Scientist: The target is a Roadblock/LC7 family protein from Catenulispora, and the chemical problem is a mixed surface. Greasy side chains sit beside charged ones, and a strand offers backbone groups that want hydrogen-bond partners. A binder has to bury the grease without stranding a charge. Here is the target: MSLSAAFESPGVIGAALVDAVTGLAYRASGDFSAVGEAHETAELTTLIAEGLHEAGAAGELESVVVTTSGLHEIVHAVPGRAPLNSVVLVLALERERANLALAVRETASLAESILT
The binder is a nanobody, numbered straight along its chain: EVQLAESGGGLVEPGGSLRLSCAASGRTSNLGPMGWGRQAPGKQRELVATISSDGSTKYVDSVKGRFTISRDNAKNTVYLQMNSLKPEDTAVYYCNAEWYGDDKDLYLSWGQGTQVTVSS

This is the structural model for those sequences.
Amino acid sequence: MSLSAAFESPGVIGAALVDAVTGLAYRASGDFSAVGEAHETAELTTLIAEGLHEAGAAGELESVVVTTSGLHEIVHAVPGRAPLNSVVLVLALERERANLALAVRETASLAESILT
Amino acid sequence: EVQLAESGGGLVEPGGSLRLSCAASGRTSNLGPMGWGRQAPGKQRELVATISSDGSTKYVDSVKGRFTISRDNAKNTVYLQMNSLKPEDTAVYYCNAEWYGDDKDLYLSWGQGTQVTVSS
């Protein structure tokens, strides 16, 4: 498992691979404060997934993009492998340096390969 | 790299107690939080208790008041005192530890697990 590829995308300042059930970070790199605490990220993702399901959304939650005045945060589901719980890949990007559309695609691509 | 070794699991009657231990070895100079998770048959692994290096603790609601996590930083060992055990506590219990590598990345280690069986 390597997070180095995440930092090839412009603006990325932090990355983490987080167990969505326990909230523990399997790995984190860069500015950890920018990606938040792993526990809080897992709780937020779970809350969003539950809310969308209750609202009748089709399919499973794949990704979340959160934009604040200073940052984009991208959370993307990672295909699980037994015995691992569900996993999310979390990236934090500086808004001024990021190409958000590109970063979303690259995060999805990385999520598909990170556990292989 | 940090290796974790659990001990103290076993078979116990409901209402009984067990004390789990987990010793960390290897690159222990940069250990962060340590803790315990558990996995019951057919279920996902869940966090049970966590203790930070400063002694701050967190517990999952189902074990509050019954389980106590503690740590001995000098021995790099974490303990889980499990009291008032119930059949639903039956699981493999895994120790975990966060640690920082030379690259300043955060890593997570898990132990091999120790079986706890609460038989009614």

Colleague: Keep in mind that both structures and rankings are computed, so experiments could disagree. For this starting nanobody, the model finds no placement it trusts, so we can't say what any residue touches.

Scientist: Then take the first design, K104A with L106F, both in CDR3. One mutation removes a positive charge; the other swaps a greasy chain for a bulkier aromatic one. What happens?

Colleague: It underperforms the start in silico, so the start remains the running best. There is still no reliable placement, so contacts can't explain the drop or divide the blame.

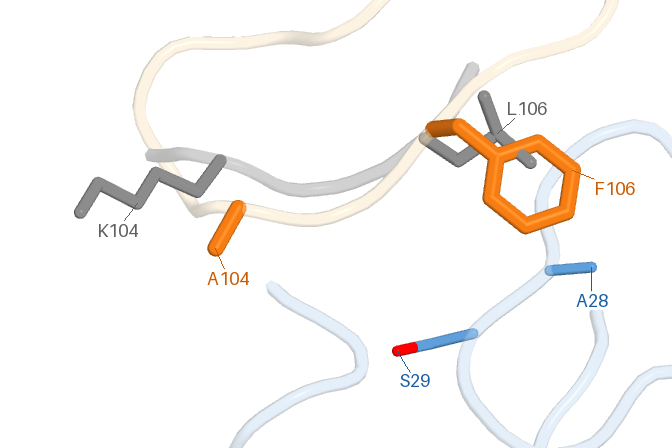
K104A and L106F near the target's A28 and S29, with the old side chains in gray, the new ones in orange and the target in blue; the old binder is laid onto the new pose. Throughout, dashed lines are the polar contacts of just the one model drawn; the text counts only contacts that most of the models share.

Scientist: Next, Y107E with L108I, again in CDR3 and again with no known contacts beforehand. An aromatic becomes an acid, and leucine becomes its isomer.

Colleague: This design is expected to reduce affinity, and it is not kept. The model still can't place the binder, so the cause stays open.

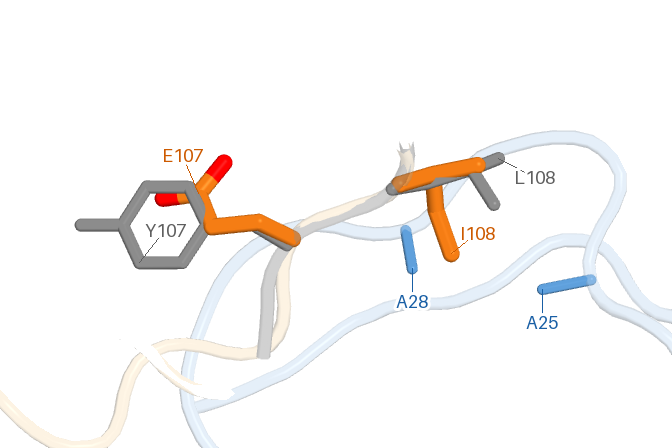
Y107E and L108I near the target's A25 and A28, with the old binder laid onto the new pose.

Scientist: What about Y100F with D105Q? The first loses a hydroxyl, the second a negative charge, and neither old residue has a contact we can trust.

Colleague: It scores below the running best, which is still the start. Without a dependable pose, neither loss can be singled out.

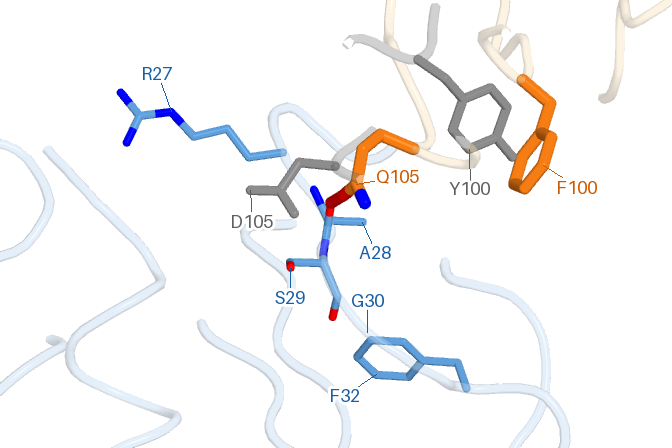
Y100F and D105Q near the target's R27, A28, S29, G30 and F32.

Scientist: And N96R with Y107R, which puts two positive charges into CDR3, where the old contacts are equally unknown?

Colleague: That pair is predicted to diminish binding, and the start stands. The target has an arginine of its own, R27, so repulsion is conceivable, but no contacts are resolved to support it.

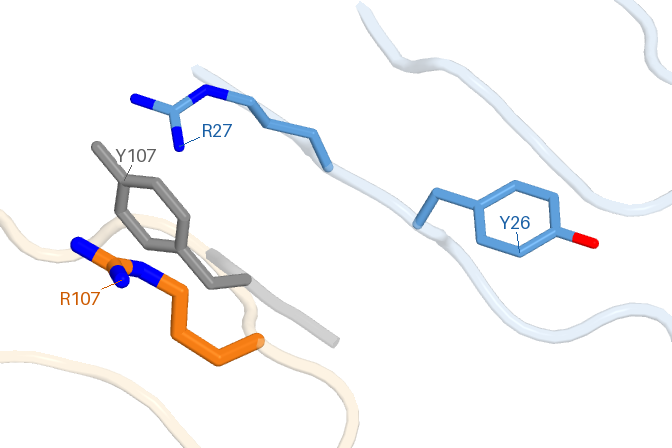
Y107R near the target's Y26 and R27.

Scientist: Now a single mutation, Y100I, from an aromatic with a hydroxyl to a smaller, purely greasy chain. Y100 has no established contact.

Colleague: This one outperforms the start in silico and becomes the running best. The model now commits to a pose, in which I100 packs against the target's F32. Probably a compact greasy chain suits that ring better than a large aromatic one.

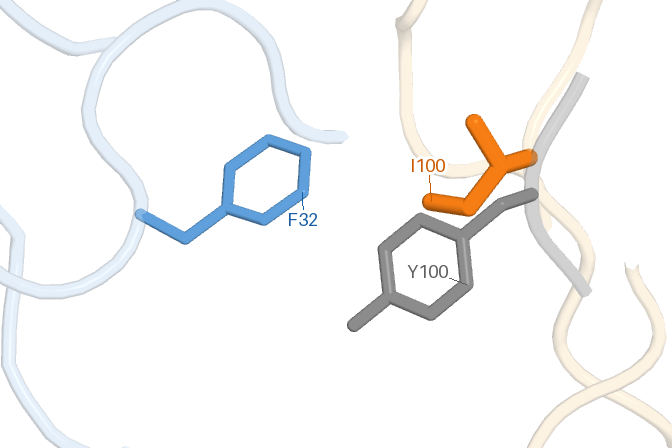
Y100I near the target's F32.

Scientist: With a pose in hand, consider L106I plus Y107I. L106 sits against the target's A28 and F32, and its backbone hydrogen-bonds to the backbone of A28. Y107 packs on the target's R27 and hydrogen-bonds to it.

Colleague: The pair is predicted to destabilize the complex, by a large margin, so Y100I alone stays on top. The confident pose vanishes. Isoleucine can't hydrogen-bond through its side chain, which may be part of the cost at 107, but the two changes aren't separated.

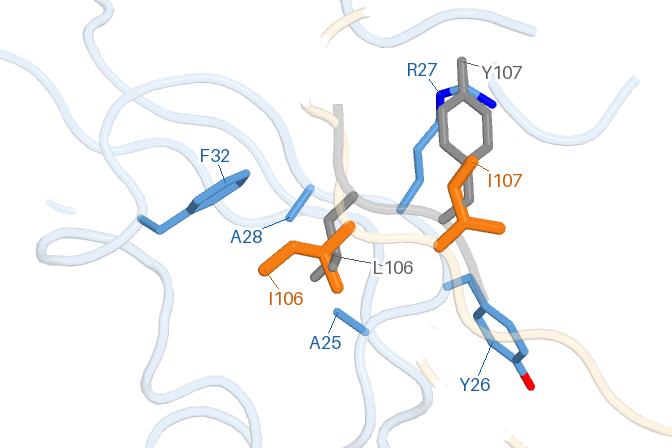
L106I and Y107I near the target's A25, Y26, R27, A28 and F32.

Scientist: L108V is subtler, since both residues are greasy. L108 packs on the target's L24, A25 and Y26, and its backbone pairs with that of Y26.

Colleague: Even so, the design falls far below the running best and is dropped, with no trusted contacts left. As the only mutation, it carries the result. Valine is smaller, so it likely fills that greasy surface less well.

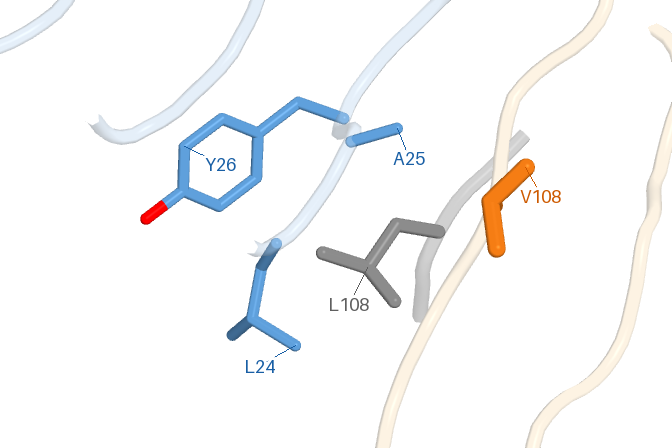
L108V near the target's L24, A25 and Y26.

Scientist: Suppose I100 goes back to tyrosine while Y107 becomes threonine. That touches the packing on the target's F32 and both of Y107's contacts with the target's R27.

Colleague: I100Y with Y107T is expected to reduce affinity sharply, and the running best is unchanged. The pose is lost again. That agrees with the earlier gain from I100, though the smaller T107 may share the blame.

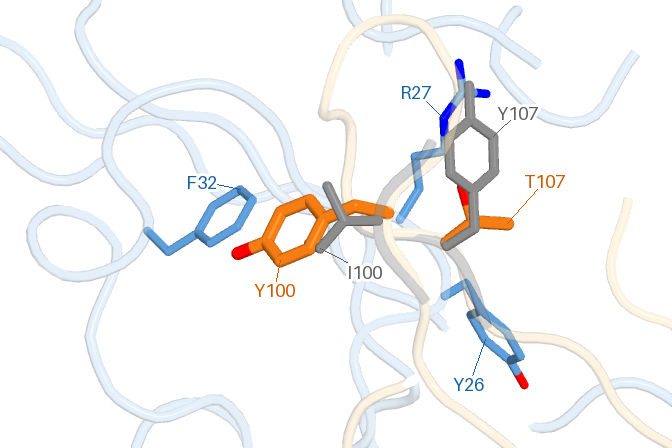
I100Y and Y107T near the target's Y26, R27 and F32, with the variant laid onto the earlier design's pose.

Scientist: D105L with Y107E next. D105 forms a salt bridge with the target's R27, and it packs on and hydrogen-bonds to the target's S29. Y107 also contacts R27.

Colleague: Binding is predicted to diminish greatly, so this design is set aside. No confident contacts survive. Leucine can't pair with arginine's charge, a likely cost, but E107 changes at the same time.

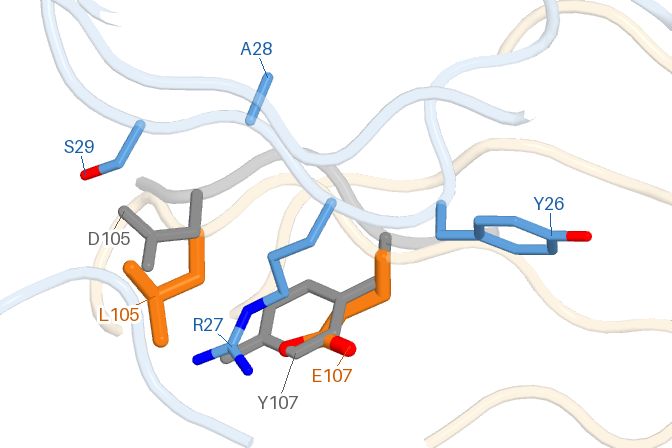
D105L and Y107E near the target's Y26, R27, A28 and S29, with the variant laid onto the earlier design's pose.

Scientist: Then keep the charge: D105E, with Y107M alongside. The old contacts are the same ones, to the target's R27 and S29.

Colleague: It scores far below the running best, which holds. The interface can't be placed with confidence. Glutamate is longer than aspartate, so the acid may no longer fit, but M107 is a second suspect.

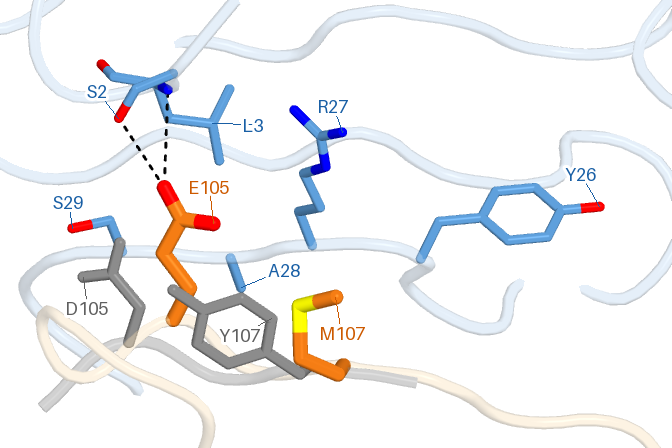
D105E and Y107M near the target's S2, L3, Y26, R27, A28 and S29.

Scientist: Does D105E do better beside E98V? E98 only grazes the target's L24, while D105 still holds R27 and S29.

Colleague: No, that design underperforms by a wide margin in silico and isn't carried forward. The pose is gone once more. D105E has now failed with two different partners, which hints that length matters at 105, though it has never been tested alone.

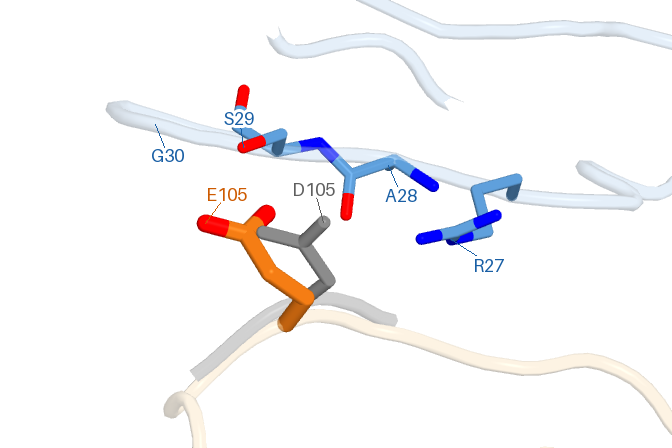
D105E near the target's R27, A28, S29 and G30, with the variant laid onto the earlier design's pose.

Scientist: And D105L alone, leaving everything else in place? That puts the salt bridge to the target's R27 and the contacts with S29 at stake.

Colleague: The complex is predicted to be strongly destabilized, and the running best stays. This time the fault is isolated: leucine at 105 is enough to lose the pose, most likely because it has no charge to offer R27.

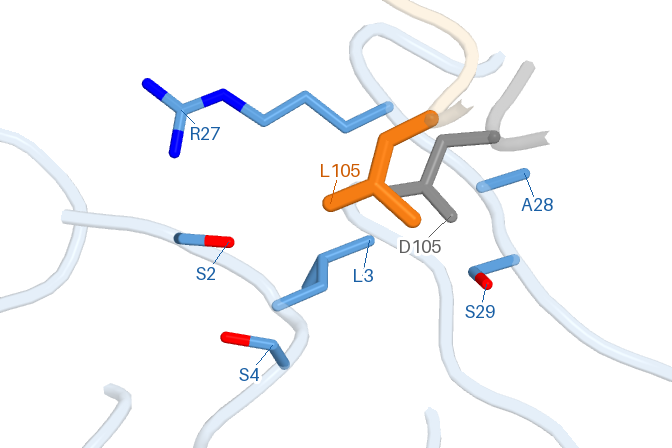
D105L near the target's S2, L3, S4, R27, A28 and S29.

Scientist: Now a pair that reaches beyond CDR3: K58H in CDR2 with E98Q. K58 has no lasting contact, and E98 merely grazes the target's L24.

Colleague: This design is predicted to boost binding by a large margin and is the new running best, on top of Y100I. H58 packs on the target's T22, while Q98 packs on L24 and hydrogen-bonds to the backbone of A25. The binder also shifts: L47 reaches the target's D19 and L106 reaches A25 and R27, while D103 gives up a salt bridge with R27. Neutral glutamine probably sits more easily against leucine than an acid does, but the two mutations can't be credited separately.

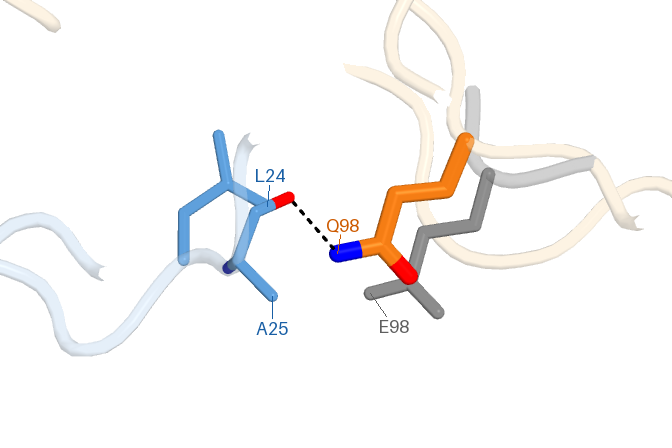
E98Q near the target's L24 and A25.

Scientist: From there, Y107E with L108Y. Y107 packs on the target's R27; L108 covers L24 and Y26 and pairs with Y26 through its backbone.

Colleague: Affinity is expected to fall steeply, so the design is not kept. No reliable pose remains. Tyrosine is bulkier and more polar than leucine, which may hurt at 108, though E107 could contribute.

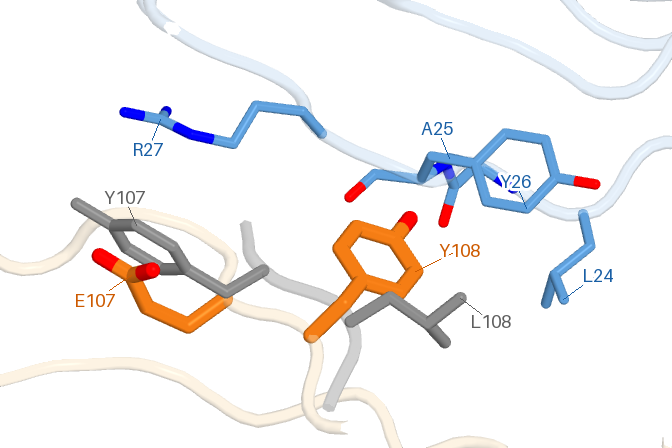
Y107E and L108Y near the target's L24, A25, Y26 and R27, with the variant laid onto the earlier design's pose.

Scientist: Q98K alone, then. Q98 packs on the target's L24 and hydrogen-bonds to the backbone of A25.

Colleague: It lands far below the running best, which survives. Those contacts are no longer confidently predicted, and the single mutation is responsible. A positive charge beside a greasy leucine is a plausible cause.

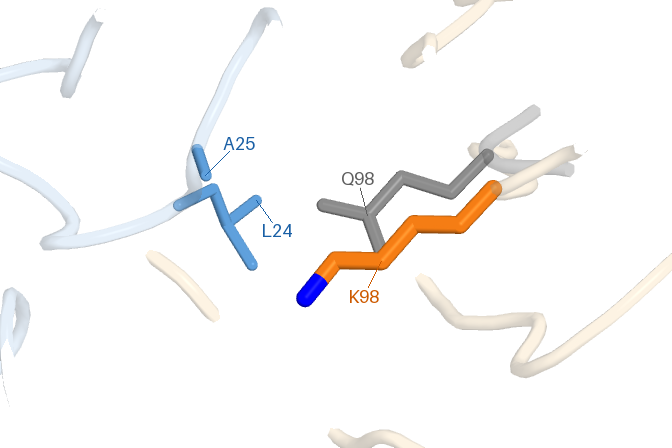
Q98K near the target's L24 and A25.

Scientist: How about K104R with Y107W? K104 just brushes the target's F32, and Y107 packs on R27.

Colleague: The pair is predicted to weaken binding severely, so nothing changes at the top. R104 finds no steady partner, and W107 only skims the target's Y26. The binder moves, and L47, Q98 and L106 lose packing on D19, L24 and R27 respectively. Tryptophan's bulk may be to blame, but R104 isn't ruled out.

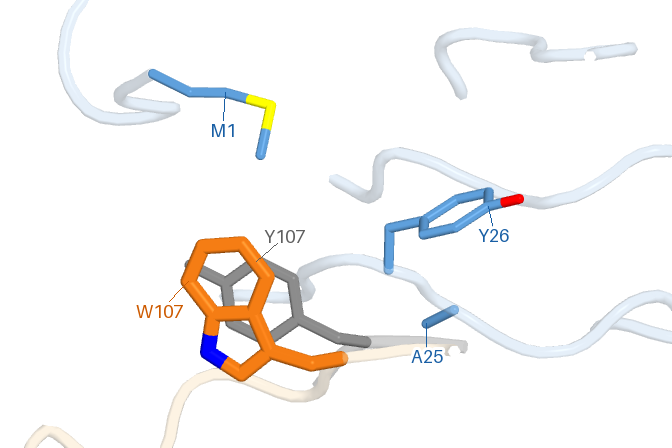
Y107W near the target's M1, A25 and Y26, with the old binder laid onto the new pose.

Scientist: P33A in CDR1 with N96V in CDR3? Both old residues make only slight contact with the target's L24.

Colleague: This design outperforms the running best in silico and replaces it. A33 and V96 touch L24 as lightly as before, so their own contacts don't explain the gain. New packing appears elsewhere: Q44 on the target's N85, and L47 and W110 on Y26.

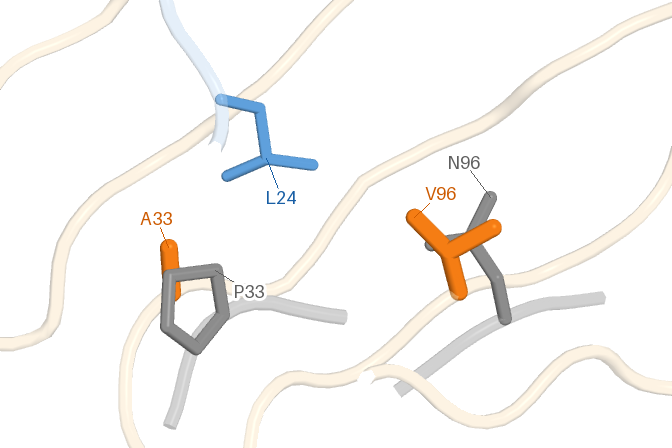
P33A and N96V near the target's L24.

Scientist: Which design is best overall?

Colleague: That last one, carrying P33A, K58H, N96V, E98Q and Y100I. It is predicted to be far better than the start, with a confident interface: EVQLAESGGGLVEPGGSLRLSCAASGRTSNLGAMGWGRQAPGKQRELVATISSDGSTHYVDSVKGRFTISRDNAKNTVYLQMNSLKPEDTAVYYCVAQWIGDDKDLYLSWGQGTQVTVSS

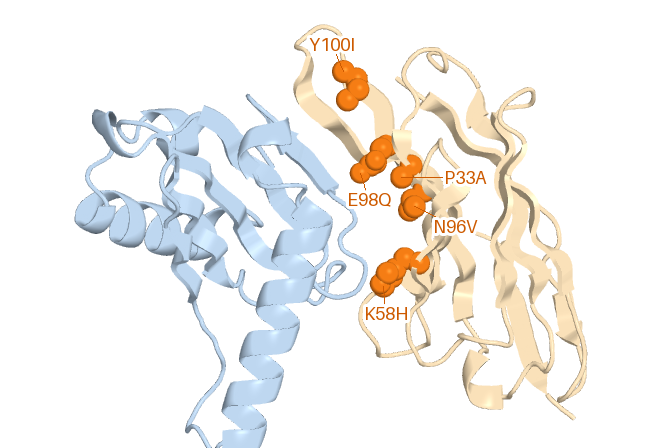
The whole final complex, with the target in pale blue, the binder in pale orange and the side chains that differ from the start as orange spheres.

Scientist: So what does this target want from a binder?

Colleague: The predictions favor a CDR3 that alternates grease and charge. At 105, keep aspartate for the target's R27 and S29; leucine fails alone, and glutamate fails in both pairs. At 108, keep leucine against L24 and Y26; valine fails alone, while isoleucine and tyrosine fail in pairs. At 100, a compact greasy chain such as isoleucine suits F32. At 98, favor neutral, polar glutamine and avoid lysine.

Leucine at 106 and tyrosine at 107 look worth keeping, since every design that replaces them falls, but always with a second mutation present. Outside CDR3, H58 meets T22, L47 and W110 cover Y26, and R45 pairs with P83 through its backbone. P33A and N96V come as a pair, with their separate effects unknown. Above all, avoid trading away the acid facing R27 or the leucine lying over L24 and Y26.